Designing a minibinder for HypA

The target was hydrogenase maturation factor HypA from Azorhizobium caulinodans.

Target sequence: MHEMAICESLRVSMEEAARAQDFSRVTRVRLAIGAFAGVEVEALRFGFDVVMQGSLAEGAELVVLEEEGTAWCFDCNRTVPLATRLDPCPCCGGERLVPNGGTGMTIKDLEVV

Starting binder sequence: DPNESPLGLELVDFRDGSEQVFLVVRQGGRRIVYFIHSLEDVRETLRFLEADPEVEEVEIRLNEGSRLIESLTIRYRPR

This is the structural model for those sequences.
Amino acid sequence: MHEMAICESLRVSMEEAARAQDFSRVTRVRLAIGAFAGVEVEALRFGFDVVMQGSLAEGAELVVLEEEGTAWCFDCNRTVPLATRLDPCPCCGGERLVPNGGTGMTIKDLEVV
Amino acid sequence: DPNESPLGLELVDFRDGSEQVFLVVRQGGRRIVYFIHSLEDVRETLRFLEADPEVEEVEIRLNEGSRLIESLTIRYRPR
Repeated sequence: MHEMAICESLRVSMEEAARAQDFSRVTRVRLAIGAFAGVEVEALRFGFDVVMQGSLAEGAELVVLEEEGTAWCFDCNRTVPLATRLDPCPCCGGERLVPNGGTGMTIKDLEVV
Repeated sequence: DPNESPLGLELVDFRDGSEQVFLVVRQGGRRIVYFIHSLEDVRETLRFLEADPEVEEVEIRLNEGSRLIESLTIRYRPR
């Protein structure tokens, strides 16, 4: 499952950070998710609870920060906001668009002990 | 001026690369670890710190060999 693999990757990243910055428990994770990242937030929350059992982040609050999707419009020669990859350019109605933002997922910060 | 600001070395020696850089913020008993993703994020952080009267201490840790910044720890005054 895509969301489960994401949560496994988060756990590894937090374990690496814990070694680097000498902490042992995570109480809150703030995670930025782009509109185009293909992530179902409720499935992610479920996967997080499952994957983090017995880990340094067990019981941690997961705060999801959603980031806007953007694309380059070849007809307007500018970056425009898009709600979905299938939407036309909101400025000109053109369909010649290439996503250029909101495609990923990153840890913003951890509250730790 | 033979010495740059305490934070100027970080900007010169910092390279956006494969290594993860952390900003650690401490206030009272709270500790927040930020994941730094770009040199611009580091530069903006450093500018903000110079202007913030609530900052008591800033510690910078460099990798000895590469001189890249490994982490930046900021201690704020307790509320």

However plausible they seem, all structures and binding effects described here were computed, not measured.

Mutant 1. The edit was threonine in place of Val24, a residue of the binder's first strand that rested against target Gln21. According to the prediction, it made the binder no better or worse at holding the target, and the starting design remained the current lead. Thr24 hydrogen-bonded to Gln21, and binder Arg61 gained a salt bridge to target Asp22. Threonine has nearly the shape of valine, so a polar contact may simply have replaced a nonpolar one of similar worth.

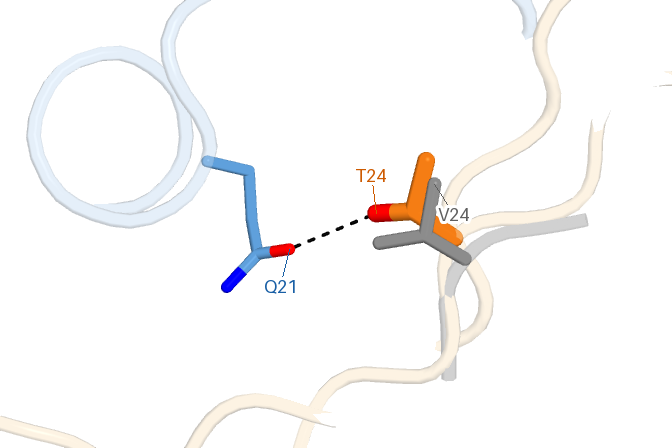
Threonine in place of Val24 beside target Gln21, with the old side chain gray, the new one orange and target residues blue. In every panel, a dashed line is a polar contact in that particular model; the text counts only contacts that most of the models share.

Mutant 2. Leucine went in place of Phe22, which reached from the first strand to Ala17 and Gln21 on a target helix. Applied to this binder, the edit was predicted to be detrimental to binding, and it was dropped. Leu22 touched the same residues and binder Ser71 gained a hydrogen bond to Gln21, but binder Phe35 lost contact with Ala17. Leucine probably covered the helix less fully than the broad aromatic ring.

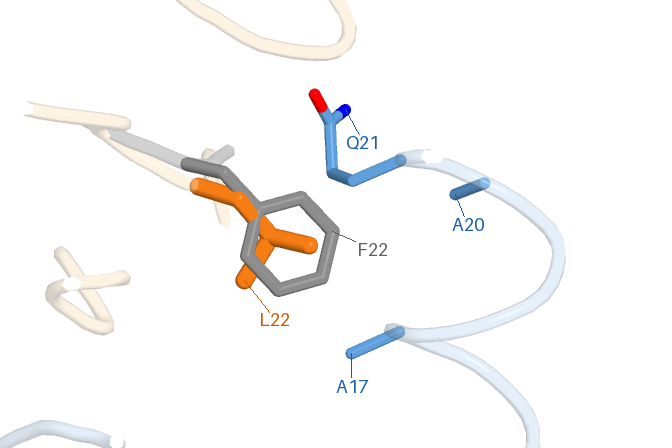
Leucine in place of Phe22, with target Ala17, Ala20 and Gln21.

Mutant 3. This mutant had alanine in place of Arg31 and leucine in place of His37. Arg31, on the second strand, lay against target Val112 and paired with its backbone, while His37, in a loop, touched target Thr106 and hydrogen-bonded to the backbone of target Ile107. When the pair was modeled, the complex was destabilized, so neither edit was kept. Ala31 retained only the backbone bond, Leu37 made no lasting contact, and binder Phe35 left target Ala17, although binder Arg26 gained a bond to the backbone of target Gln21. Lost side-chain contacts at either edited position could have explained the decline.

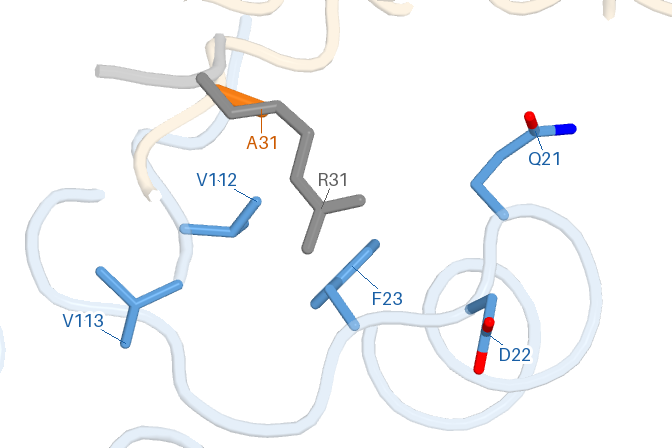
Alanine in place of Arg31, with target Gln21, Asp22, Phe23, Val112 and Val113.

Mutant 4. Leucine was put in place of binder Arg30, a second-strand residue that formed a salt bridge with target Glu111 but also sat near the positive charge of target Arg28. The variant was expected to bind about as well as the current lead and was not adopted. Leu30 leaned on Glu111. Removing the charge took away both an attraction and a repulsion, which may have roughly canceled.

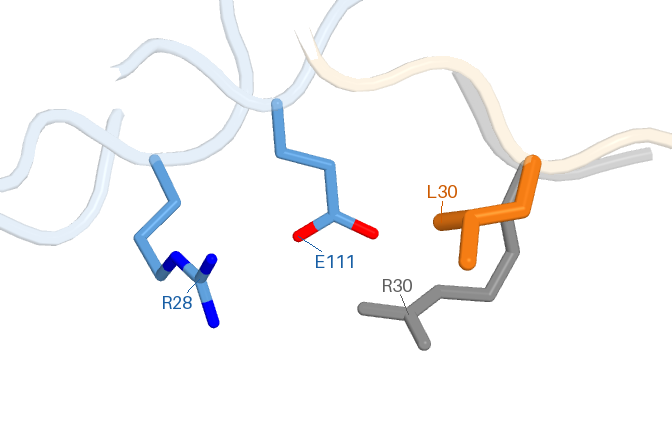
Leucine in place of binder Arg30, with target Arg28 and Glu111.

Mutant 5. The edit was serine in place of Phe22, whose ring covered target Ala17 and Gln21. Following it, the modeled complex was less stable, and phenylalanine stayed. Ser22 hydrogen-bonded to Gln21, and the binder shifted: its Pro6 and Leu7 met the target's Val98 to Asn100 segment, while its Val24 and Val33 left target Gln21 and Phe23, respectively. Since both leucine and serine fell short, this position seemed to favor a large, flat side chain.

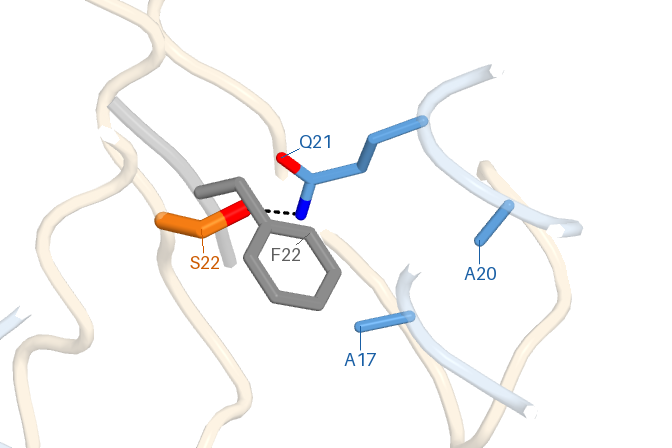
Serine in place of Phe22, with target Ala17, Ala20 and Gln21.

Mutant 6. Proline went in place of Phe35, a second-strand residue that touched target Ala17, Ile107 and Leu110 and made a backbone hydrogen bond with target Lys108. Once proline was in the sequence, predicted affinity was higher, and this mutant became the current lead. Pro35 touched only Ile107, and the backbone bond was gone, consistent with proline's lack of an amide hydrogen. However, binder Asn63 gained hydrogen bonds to target Gln21 and the backbone of target Ala20, and binder Arg30 settled against target Glu111. Removing the bulky ring may have allowed a closer fit elsewhere.

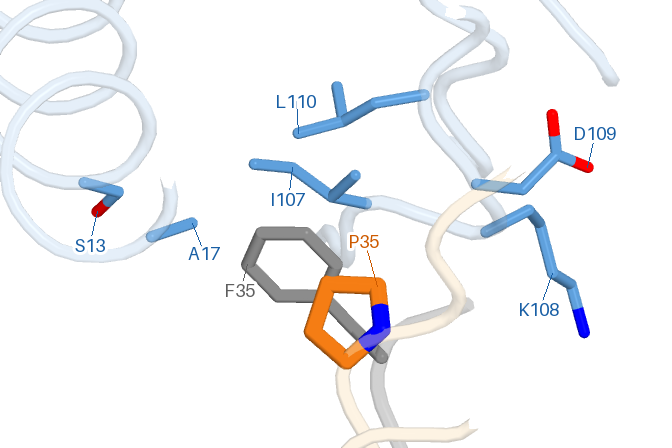
Proline in place of Phe35, with target Ser13, Ala17 and Ile107 through Leu110.

Mutant 7. The second strand received alanine in place of Arg31 and glutamate in place of Tyr34. In the current lead, Arg31 held target Val112 and also bonded to the backbone of target Gln21, while Tyr34 lay on target Asp109. According to the prediction, the pair made the binder far worse at holding the target, and it was discarded. No reliable bound arrangement emerged, so new contacts could not be assigned. Glutamate may have been repelled by Asp109, and alanine lacks arginine's reach, but their effects could not be separated.

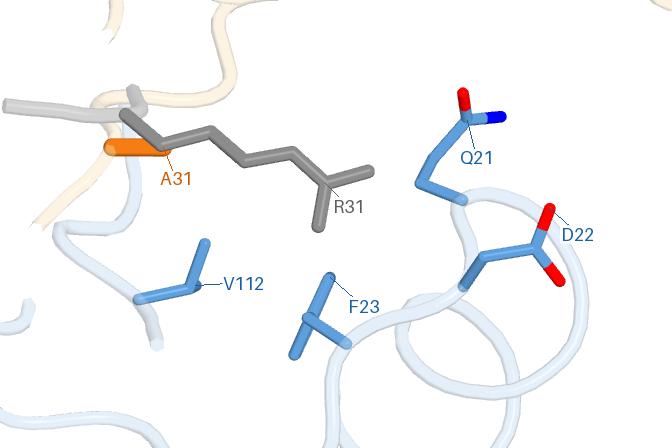
Alanine in place of Arg31, with target Gln21, Asp22, Phe23 and Val112.

Mutant 8. This mutant combined threonine in place of Val24, which touched target Gln21, with leucine in place of His37, which by then only grazed target Thr106 and Ile107. Applied to this binder, the edits were predicted to be severely detrimental to binding, and neither was carried forward. The binder could not be placed on the target with any certainty. Leu37 was the likelier cause, since Thr24 alone had been tolerated, but that comparison predated Pro35, and the light contacts of His37 did not explain so large a loss.

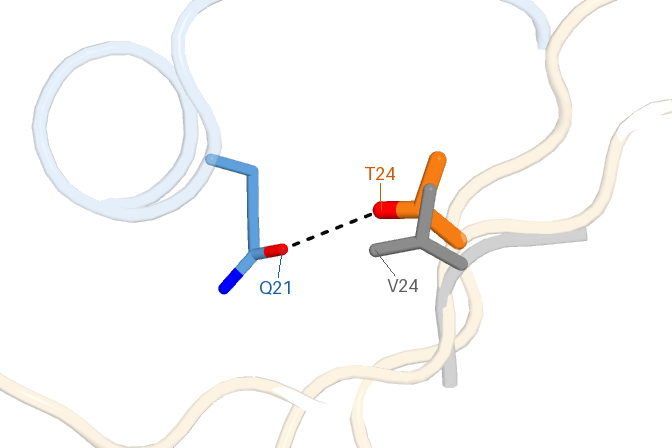
Threonine in place of Val24, with target Gln21.

Mutant 9. Arginine went in place of Ser18, in a loop, and glutamate in place of Phe48, in the first helix. Neither old residue had a persistent contact with the target. When these edits were modeled, the complex was stabilized, and both entered the current lead. Arg18 still had no regular partner, whereas Glu48 formed a salt bridge with target Lys108, which binder Tyr34 now also touched. The new charge pair was a plausible explanation, although neither edit was tested alone.

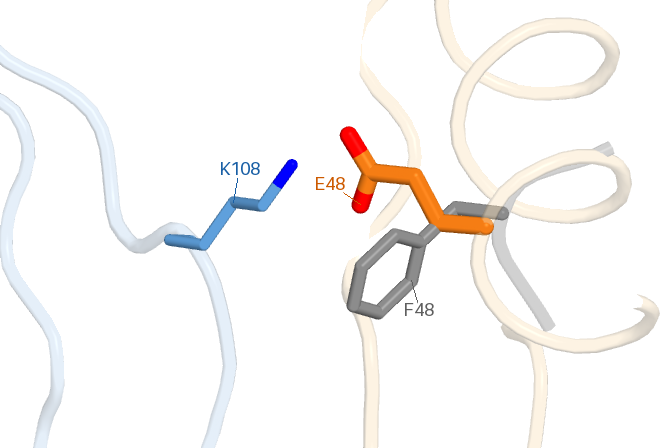
Glutamate in place of Phe48, with target Lys108.

Mutant 10. Two loop edits put leucine in place of Glu4, which had no lasting target contact, and aspartate in place of Ser66, which brushed target Arg19 and Ala20. The variant was expected to bind more avidly than the current lead and so replaced it. Leu4 did not engage the target, but Asp66 rested against Arg19 and formed a salt bridge with it. An acidic side chain probably suited this basic spot on the target helix, though this comparison alone could not divide the credit.

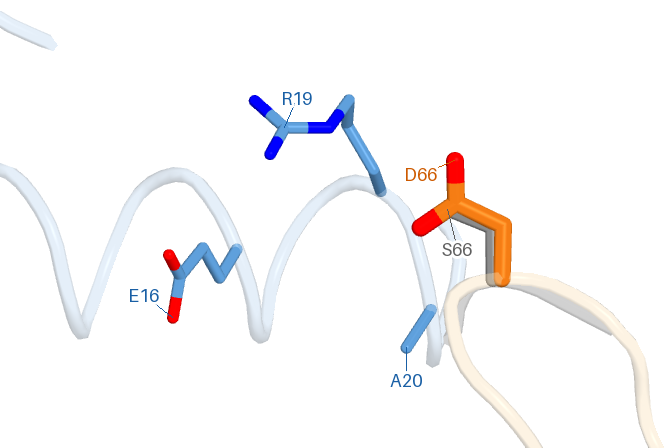
Aspartate in place of Ser66, with target Glu16, Arg19 and Ala20.

Mutant 11. Tyrosine went in place of His37, which touched target Thr106, and serine in place of Asp66, the partner of target Arg19. Following these edits, the computed complex was less stable, and the current lead stood. Tyr37 kept the Thr106 contact and bonded to the backbone of target Ile107, but Ser66 only skimmed target Arg19 and Ala20. Binder Phe22, Arg31 and Tyr34 also lost their respective contacts with target Ala20, Gln21 and Lys108. A looser hold on the target helix may have outweighed the added bond.

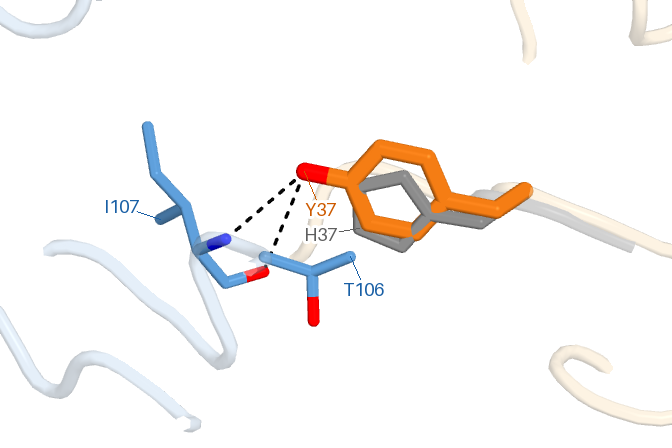
Tyrosine in place of His37, with target Thr106 and Ile107.

Mutant 12. Here the only edit was tyrosine in place of His37, the loop residue lying on target Thr106. Once it was in the sequence, predicted affinity was essentially unchanged, and histidine was retained. Tyr37 again touched Thr106 and bonded to the backbone of target Ile107. This pointed to the removal of Asp66 as the cause of the decline in mutant 11. Yet Asp66 lost its salt bridge to target Arg19 here without evident cost, so its value may also have come from packing or general charge attraction.

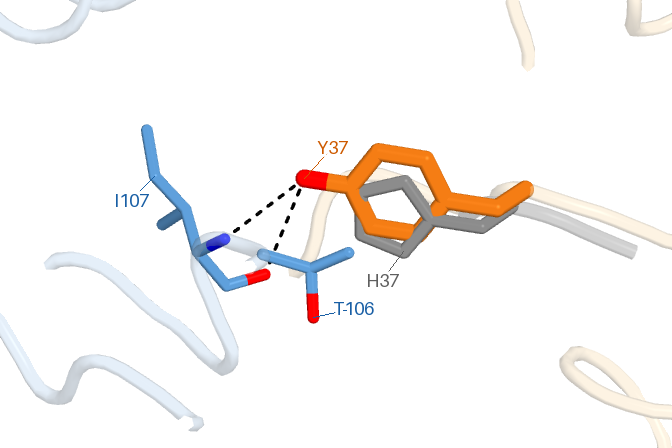
Tyrosine in place of His37, beside target Thr106 and Ile107.

Mutant 13. Histidine was put in place of Tyr34, which lay across target Lys108 and Asp109. According to the prediction, the binder held the target about as well as before, and the edit was set aside. His34 touched only Asp109, and binder Arg30 lost its salt bridge to target Glu111. A smaller ring apparently sufficed here, and neither lost contact seemed essential.

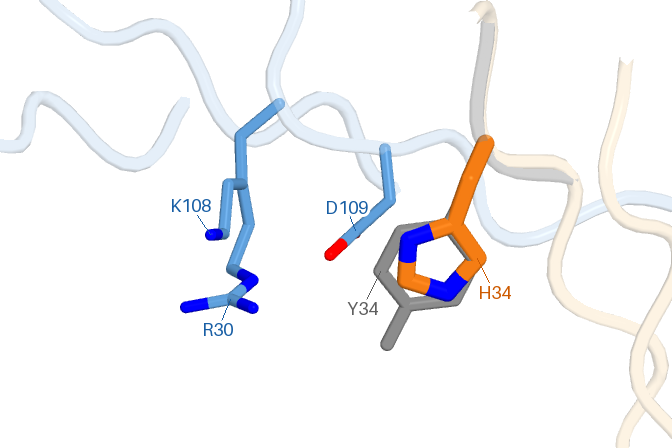
Histidine in place of Tyr34, with the target's Arg30, Lys108 and Asp109.

Mutant 14. The binder's second strand received lysine in place of Arg30 and tyrosine in place of Ile32. Arg30 had packed and paired with target Glu111 near target Arg28, and Ile32 had touched target Asp109 and Glu111. Applied to this binder, the edits were predicted to be neutral for binding and were not kept. Lys30 preserved the salt bridge without the close approach to Arg28, while Tyr32 touched and hydrogen-bonded to Glu111 but left Asp109. Binder Val33 gained contact with target Gln21, and binder Arg31 lost a bond to the backbone of target Asp22. These small gains and losses probably balanced.

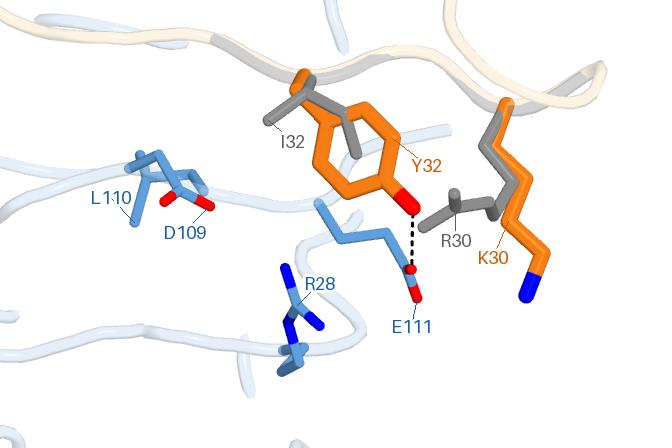
Tyrosine in place of Ile32 and lysine in place of binder Arg30, with target Arg28, Asp109, Leu110 and Glu111.

The best design overall was mutant 10, which differed from the start by Leu4, Arg18, Pro35, Glu48 and Asp66. It was predicted to bind far better than the starting design, and its interface was modeled with confidence.

Best binder sequence: DPNLSPLGLELVDFRDGREQVFLVVRQGGRRIVYPIHSLEDVRETLRELEADPEVEEVEIRLNEGDRLIESLTIRYRPR

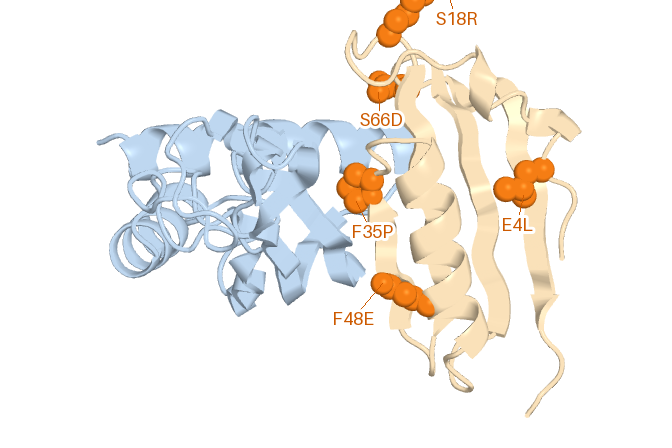
The whole final complex, with the target pale blue, the binder pale orange and the side chains that differ from the start as orange spheres.

The predictions favored a binder whose second strand ran along target Thr106 to Val112, with backbone bonds from binder Arg31 and Val33 to target Val112 and Leu110. On that strand, compact proline was preferred to phenylalanine at position 35, either tyrosine or histidine served at 34, and positions 30 and 32 tolerated the alternatives tried. The target helix was best met by an aromatic ring at binder position 22, supported by a small branched side chain at 24 and hydrogen bonds from binder Arg61 and Asn63 to target Gln21. The favored designs also placed acidic residues at binder positions 48 and 66, opposite target Lys108 and Arg19, and position 37 accepted histidine or tyrosine. The predictions argued against shrinking Phe22 or returning Asp66 to serine. Alanine at 31, glutamate at 34 and leucine at 37 also seemed best avoided, although each was seen only alongside another edit.